Client: The target is 2-amino-4-hydroxy-6-hydroxymethyldihydropteridine pyrophosphokinase from Gammaproteobacteria, and the binder is an 87-residue minibinder. What chemical problem does the site pose?

Consultant: Its helices, strands and loops mix charged side chains, greasy patches and exposed backbone, so a binder must replace water with suitable partners for each. The structures and outcomes here are all model predictions, and experiments could disagree.

Client: The target sequence is: MHTCHIGLGSNLDEPLHQLKRALAALGDHPSIEVRKVSSFYGSKAVGPGEQPDFVNAVVELATSLEPIPLLHTLQSIEQQHGRVRTIRWGARTLDLDILLYDQLELDSAELTIPHPRLQDRPFVVVPLEEIAPDLALPDGTCVASLLDYASRNDVWRLPLRDGV

The starting binder, our first template, is: GYEHLVDRYDDSKLKGLSDAQKAKLKRLAYQVMRKVDRYRERVGPGTPLTDSQLDVLAVEYVEDLDKAEKKGFYEVFDSAIEALRQQ

Backbone model:
Amino acid sequence: MHTCHIGLGSNLDEPLHQLKRALAALGDHPSIEVRKVSSFYGSKAVGPGEQPDFVNAVVELATSLEPIPLLHTLQSIEQQHGRVRTIRWGARTLDLDILLYDQLELDSAELTIPHPRLQDRPFVVVPLEEIAPDLALPDGTCVASLLDYASRNDVWRLPLRDGV
Amino acid sequence: GYEHLVDRYDDSKLKGLSDAQKAKLKRLAYQVMRKVDRYRERVGPGTPLTDSQLDVLAVEYVEDLDKAEKKGFYEVFDSAIEALRQQ
Repeated sequence: MHTCHIGLGSNLDEPLHQLKRALAALGDHPSIEVRKVSSFYGSKAVGPGEQPDFVNAVVELATSLEPIPLLHTLQSIEQQHGRVRTIRWGARTLDLDILLYDQLELDSAELTIPHPRLQDRPFVVVPLEEIAPDLALPDGTCVASLLDYASRNDVWRLPLRDGV
Repeated sequence: GYEHLVDRYDDSKLKGLSDAQKAKLKRLAYQVMRKVDRYRERVGPGTPLTDSQLDVLAVEYVEDLDKAEKKGFYEVFDSAIEALRQQ
């Protein structure tokens, strides 16, 4: 079994609901055990045009899947809960990213682990630190040290049930 | 398992819902409690149940409910979870 951290994000079609559905789908997969789910966080969209706020979370899971099969499983869940994204800056129904896979360092055409944008994304770092406060990345960087760059001001914790 | 804890909730407290709705909500809460039991068996009973994970386990059962029904569901479910945590 491998310990993995997955980033989740959505800003379309009830994004909090989309993340909960994605997490449920992960937990229903026979080769995946969901271990810890962060709080849900809001963040401002960046890029061209007006876009709704994002909802983000991080999950820690255990899996027997190798990195590429795990990537394909995540891609299948994205397609089931949203449409394929064809523009880089557009609104997104659901994004699932492999952040970490044990202490693996992988750099291939299909997949880079740790996720190359992990350290510069507050909407990843904040929820990751919440569920793994003592985590060190393969390069020795402590996740908690990344919060000292005022990243906490770019995200806000959401109520669990958003008014029911 | 612990799904029977749902039966402890006095559903006369569910205001503004029909008897058919109350029965439906208790049946759904029973089904989610069974999912909670299976989850606890997989991760180990010593693993705390976080509120985020509990809501994830419930999402498929509540997504088609209207606002009043969701409120009623959570009254039943949260009562069962509180009772479970006292076991």

Is this binder improved by E63D with D78Q?

Consultant: It appears not; predicted binding worsens. The shorter D63 keeps its polar bonds to target H17 and R21 but no longer rests against them. Q78 trades a salt bridge to target R161 for a hydrogen bond, and binder E60 loses its bridge to R21. Either substitution could be responsible.

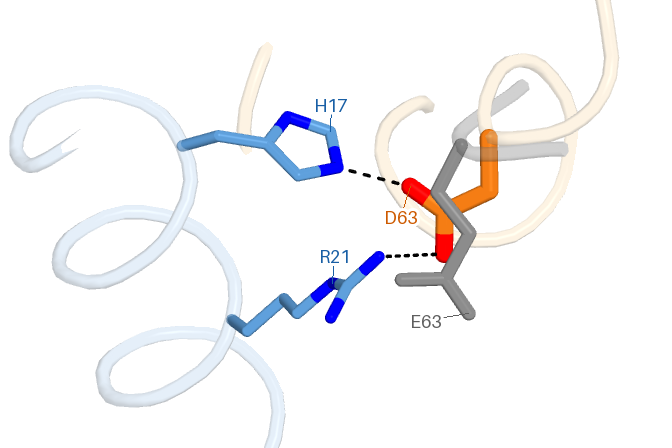
E63D near target H17 and R21, with the old side chain gray, the new one orange and target residues blue. In every panel, a dashed line is a polar contact in that particular model; only those that persist from model to model count as bonds in the text.

Client: How would you classify K35D with V56P: affinity-enhancing, affinity-reducing or neutral?

Consultant: Strongly affinity-reducing in the model, which finds no reliable binding arrangement. Binder K35 pairs with target D28, which aspartate would repel. Binder V56 lies against target L23 and A24 from the third helix, which proline could distort.

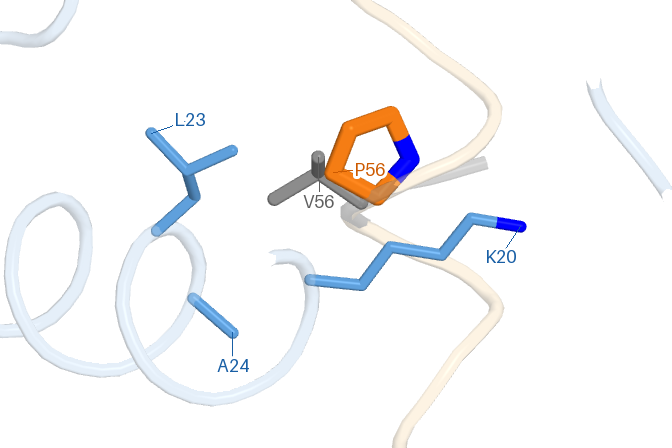
V56P overlaid on the template's pose, near target K20, L23 and A24.

Client: Would D55L compromise the binder's hold?

Consultant: Yes, severely, by prediction, and the complex becomes uncertain. Binder D55 forms salt bridges with target K20 and R161. Leucine is similar in size but uncharged, so it presumably leaves both without their partner.

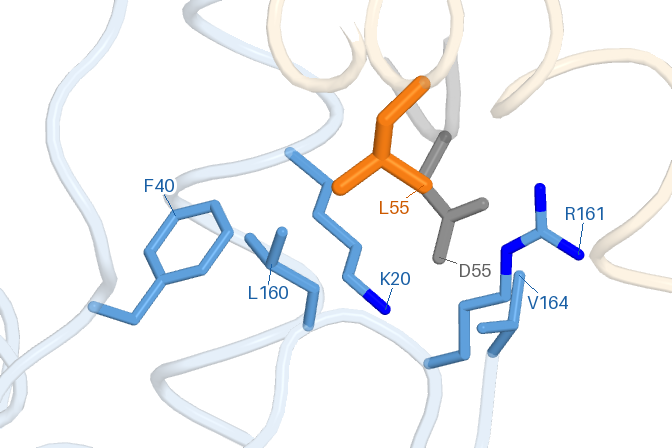
D55L among target K20, F40, L160 and R161.

Client: Is the D55E variant a weaker or stronger partner?

Consultant: Much stronger, the predictions say. Glutamate keeps the bridges to target K20 and R161 and the contact with L160, and also lies along K20. Its extra methylene may let the charge settle more comfortably. Elsewhere, binder R42 gains a hydrogen bond to the backbone of target H29. This variant becomes the template.

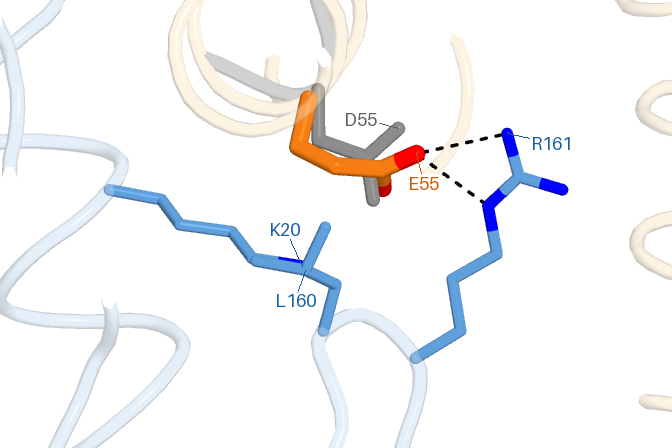
D55E with target K20, L160 and R161.

Client: Does T47Q with V56Y improve on that?

Consultant: It appears not; computed binding is far worse. Binder loop residue T47 rests on target R35, whereas Q47 only grazes K36. Y56 keeps target L23 but exchanges A24 for V34 and V37. Despite new bonds elsewhere, binder K35 loses target D28, and binder R42 loses the backbone of G27 and H29. The ring may shift the binder, though its effect isn't isolated.

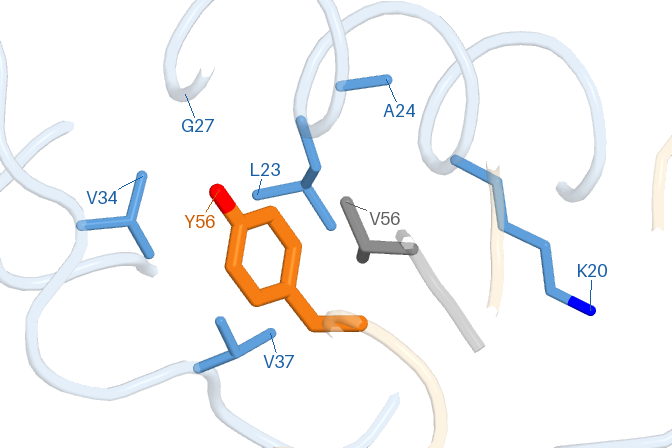
V56Y amid target L23, A24, V34 and V37.

Client: Which class does A20E with Q53I fall into?

Consultant: Affinity-enhancing, as modelled. In the third helix, Q53 only brushes target V34 and V37, while I53 settles against V37, a natural hydrophobic match. Binder position 20 makes no lasting target contact as either residue. That suggests isoleucine supplies the gain, but neither is tested alone. Both join the template.

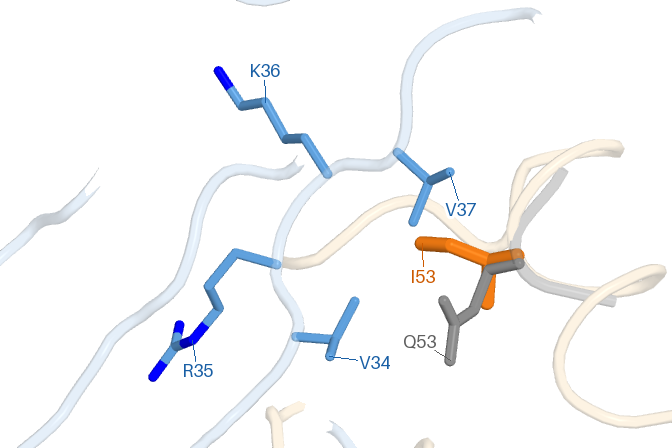
Q53I beside target V34, R35, K36 and V37.

Client: Would R42W loosen the hold?

Consultant: Yes, the predicted hold weakens. From the second helix, binder R42 hydrogen-bonds to the backbone of target G27, H29, P30 and I32. Tryptophan instead bonds to target E33 and leans on E33 and V34, while binder I53 leaves V37. An indole probably cannot replace arginine's spread of hydrogen-bond donors.

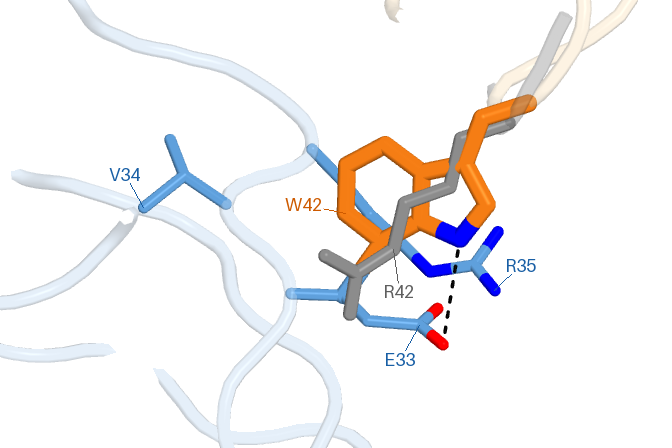
R42W near target E33, V34 and R35, with the old binder overlaid on the new pose.

Client: Is E55L with E60I weaker or stronger?

Consultant: Much weaker in the model. L55 touches target K20 and L160 but forms no salt bridges. I60 removes a negative charge near target D28, yet gives up R21 and scarcely reaches A24. Given D55L, the missing acid at 55 is a likely cause.

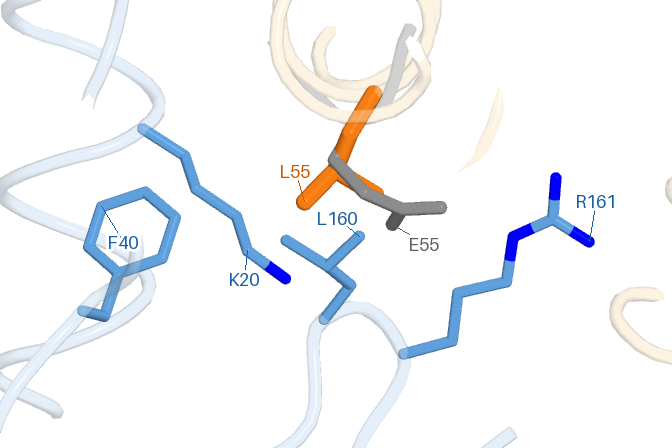
E55L with target K20, F40, L160 and R161.

Client: Is the template improved by E55M?

Consultant: It appears not; predicted binding falls sharply. Methionine nestles against target K20, F40 and L160, but the bridges to K20 and R161 vanish and neighboring contacts rearrange. Length and flexibility apparently cannot make up for charge.

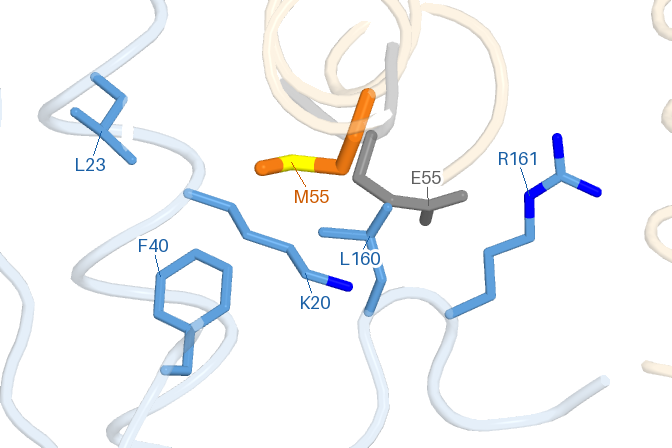
E55M among target K20, L23, F40, L160 and R161.

Client: How would you classify V56W with E63W?

Consultant: As greatly reducing predicted affinity, with no dependable docking. Tryptophan may be too large for valine's place against target L23 and A24, and at 63 it removes the acid paired with target R21. The two effects cannot be separated.

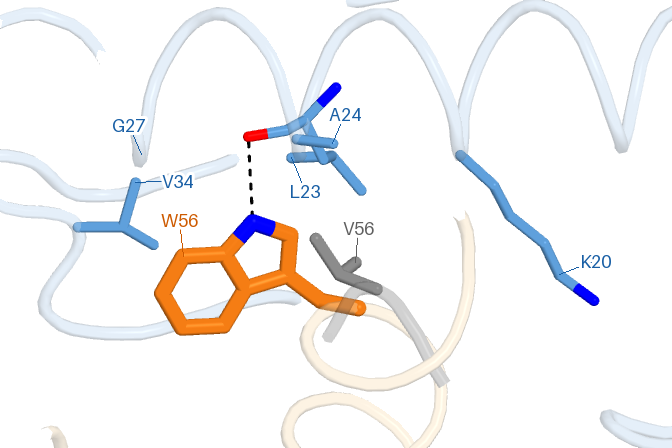
V56W near target K20, L23, A24, G27 and V34.

Client: Would K35A with Y39K compromise the hold?

Consultant: Yes, it is expected to weaken. Binder A35 loses the bridge to target D28. Binder K39 keeps tyrosine's hydrogen bond to the backbone of target V34 and adds a bridge to E33. Binder R42 also pairs with E33, letting go of the backbone of G27, H29 and P30, which may cost more than the new bridges return.

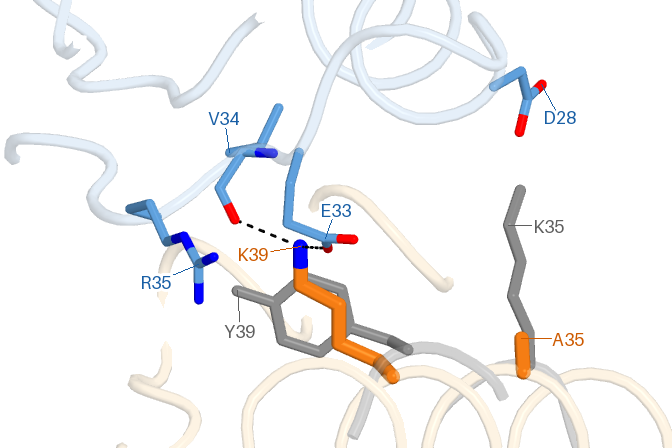
Y39K and K35A with target D28, E33, V34 and R35.

Client: Is K35H a weaker or stronger partner?

Consultant: Apparently neither; computed binding is about the same, and the template stays. Histidine loses the bridge to target D28 and finds no other steady partner. That bridge seems dispensable, which points tentatively to Y39K in the previous variant.

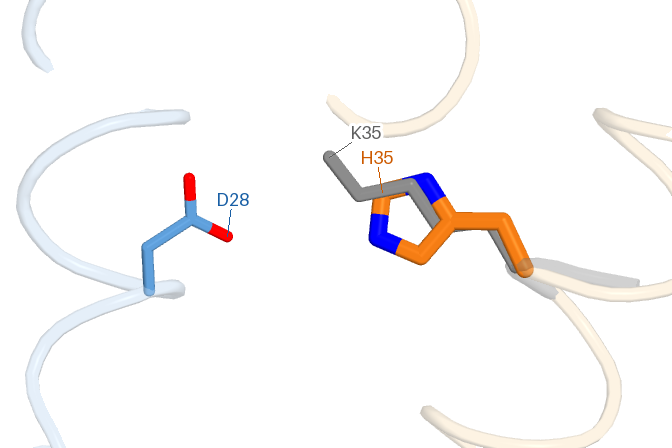
K35H near target D28.

Client: Does I53D improve the binder?

Consultant: It appears not; the prediction is far worse, and the binder's placement is doubtful. Binder I53 covers target V37. Aspartate would have to shed water against a side chain that offers nothing polar in return, probably a greater penalty than neutral glutamine pays.

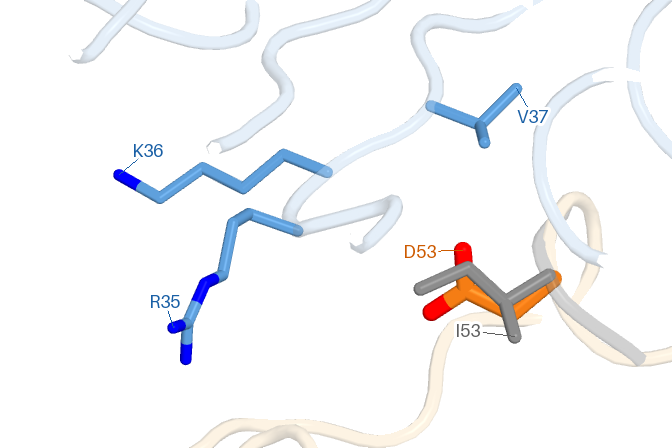
I53D beside target R35, K36 and V37.

Client: Which class is R42T?

Consultant: Strongly affinity-reducing, by prediction, with no trustworthy complex. Threonine can donate a hydrogen bond, but is probably too short to reach the target backbone that arginine holds between G27 and I32.

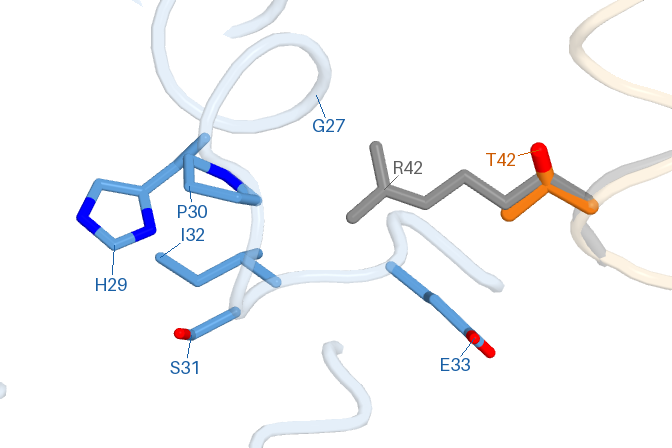
R42T overlaid on the template's pose, near target G27, H29, P30, I32 and E33.

Client: Would R42I compromise the hold?

Consultant: Yes, the modelled hold weakens, though less than with threonine. Isoleucine keeps contact with target E33 but cannot donate side-chain hydrogen bonds, and binder I53 slips off target V37. Like tryptophan, it may retain enough nonpolar contact to soften the loss.

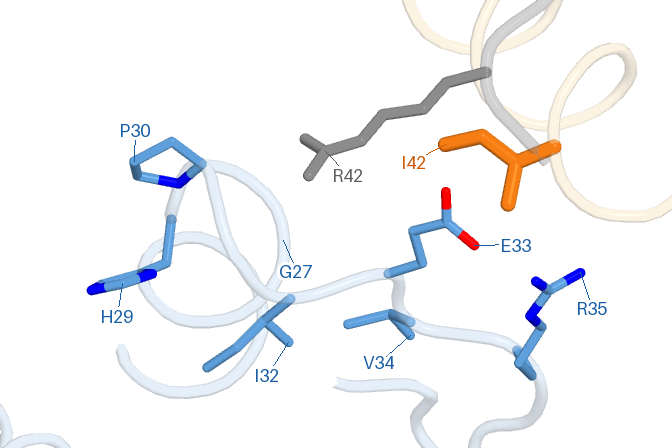
R42I near target G27, H29, P30, I32 and E33.

Client: Is Y74D weaker or stronger?

Consultant: Far weaker, the model suggests, and it settles on no clear arrangement. Binder Y74, in the fourth helix, lies against target R161. Aspartate complements that charge, but loses the ring's broad surface and may crowd binder acids E55 and D78, which already pair with R161.

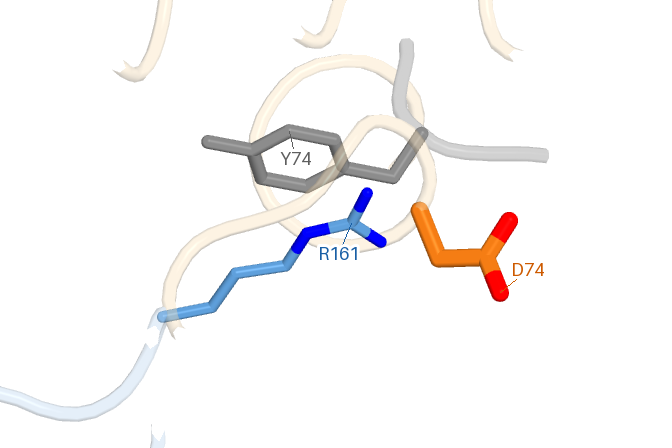
Y74D overlaid on the template's pose, beside target R161.

Client: Is the binder improved by S52I?

Consultant: It appears not; predicted binding drops steeply, leaving the pose unresolved. Binder S52 sits against target V37 and hydrogen-bonds to the backbone of S38. Isoleucine has no hydroxyl and may be too bulky so near the strand.

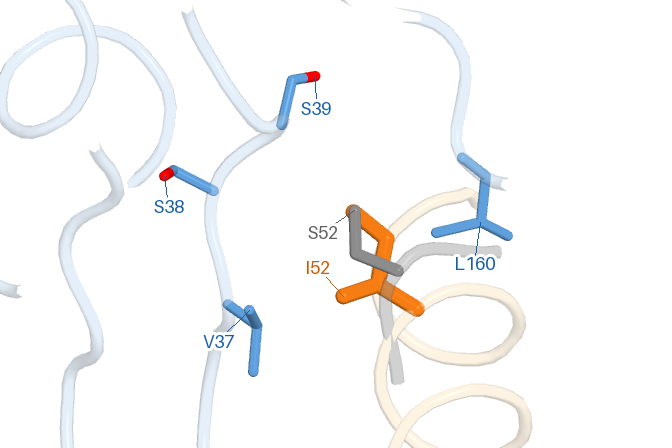
S52I among target V37, S38, S39 and L160.

Client: How would you classify E55L with Y74L?

Consultant: Heavily affinity-reducing in the predictions, without a credible complex. Target R161 loses both an acid and an aromatic neighbor, and target K20 loses its bridge. Leucine at 55 already fares badly elsewhere, so this says little about Y74L itself.

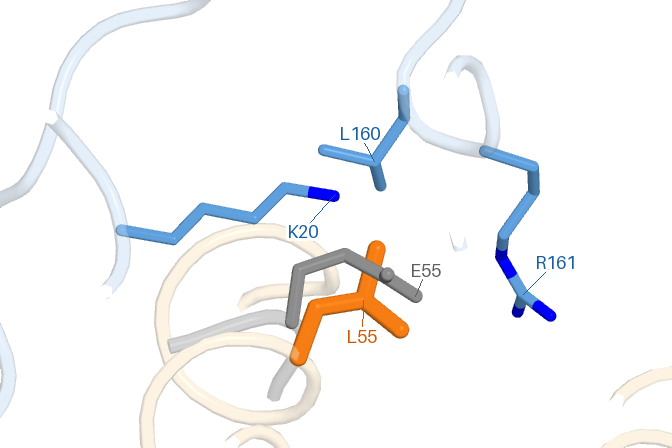
E55L near target K20, L160 and R161.

Client: Which design is best overall?

Consultant: The template carrying A20E, Q53I and D55E. It is predicted to bind far better than the start, with a confidently modelled interface.

Its sequence is: GYEHLVDRYDDSKLKGLSDEQKAKLKRLAYQVMRKVDRYRERVGPGTPLTDSILEVLAVEYVEDLDKAEKKGFYEVFDSAIEALRQQ

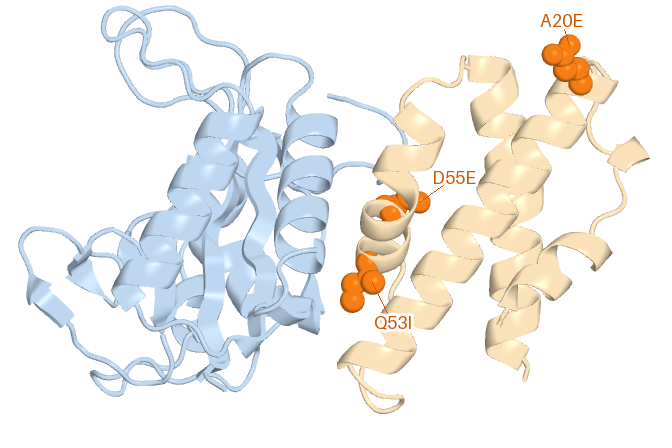
The final complex, with the target pale blue, the binder pale orange and side chains that differ from the start as orange spheres.

Client: What does this target want from a binder?

Consultant: The predictions favor an acid at binder position 55, preferably glutamate, to meet target K20 and R161, with binder Y74 also against R161. They favor arginine at 42 for the target backbone from G27 to I32, a small hydrogen-bonding serine at 52 for target S38, and a hydrophobic side chain such as isoleucine at 53 for target V37.

With less certainty, since they change only in pairs, the predictions support compact valine at 56 against target L23 and A24, tyrosine at 39 by V34, glutamate at 63 for H17 and R21, and aspartate at 78 for R161. Binder position 35 tolerates histidine.

They disfavor nonpolar residues at 55, aspartate at 53 or 74, bulk at 52, giving up arginine at 42 and, probably, proline or large rings at 56.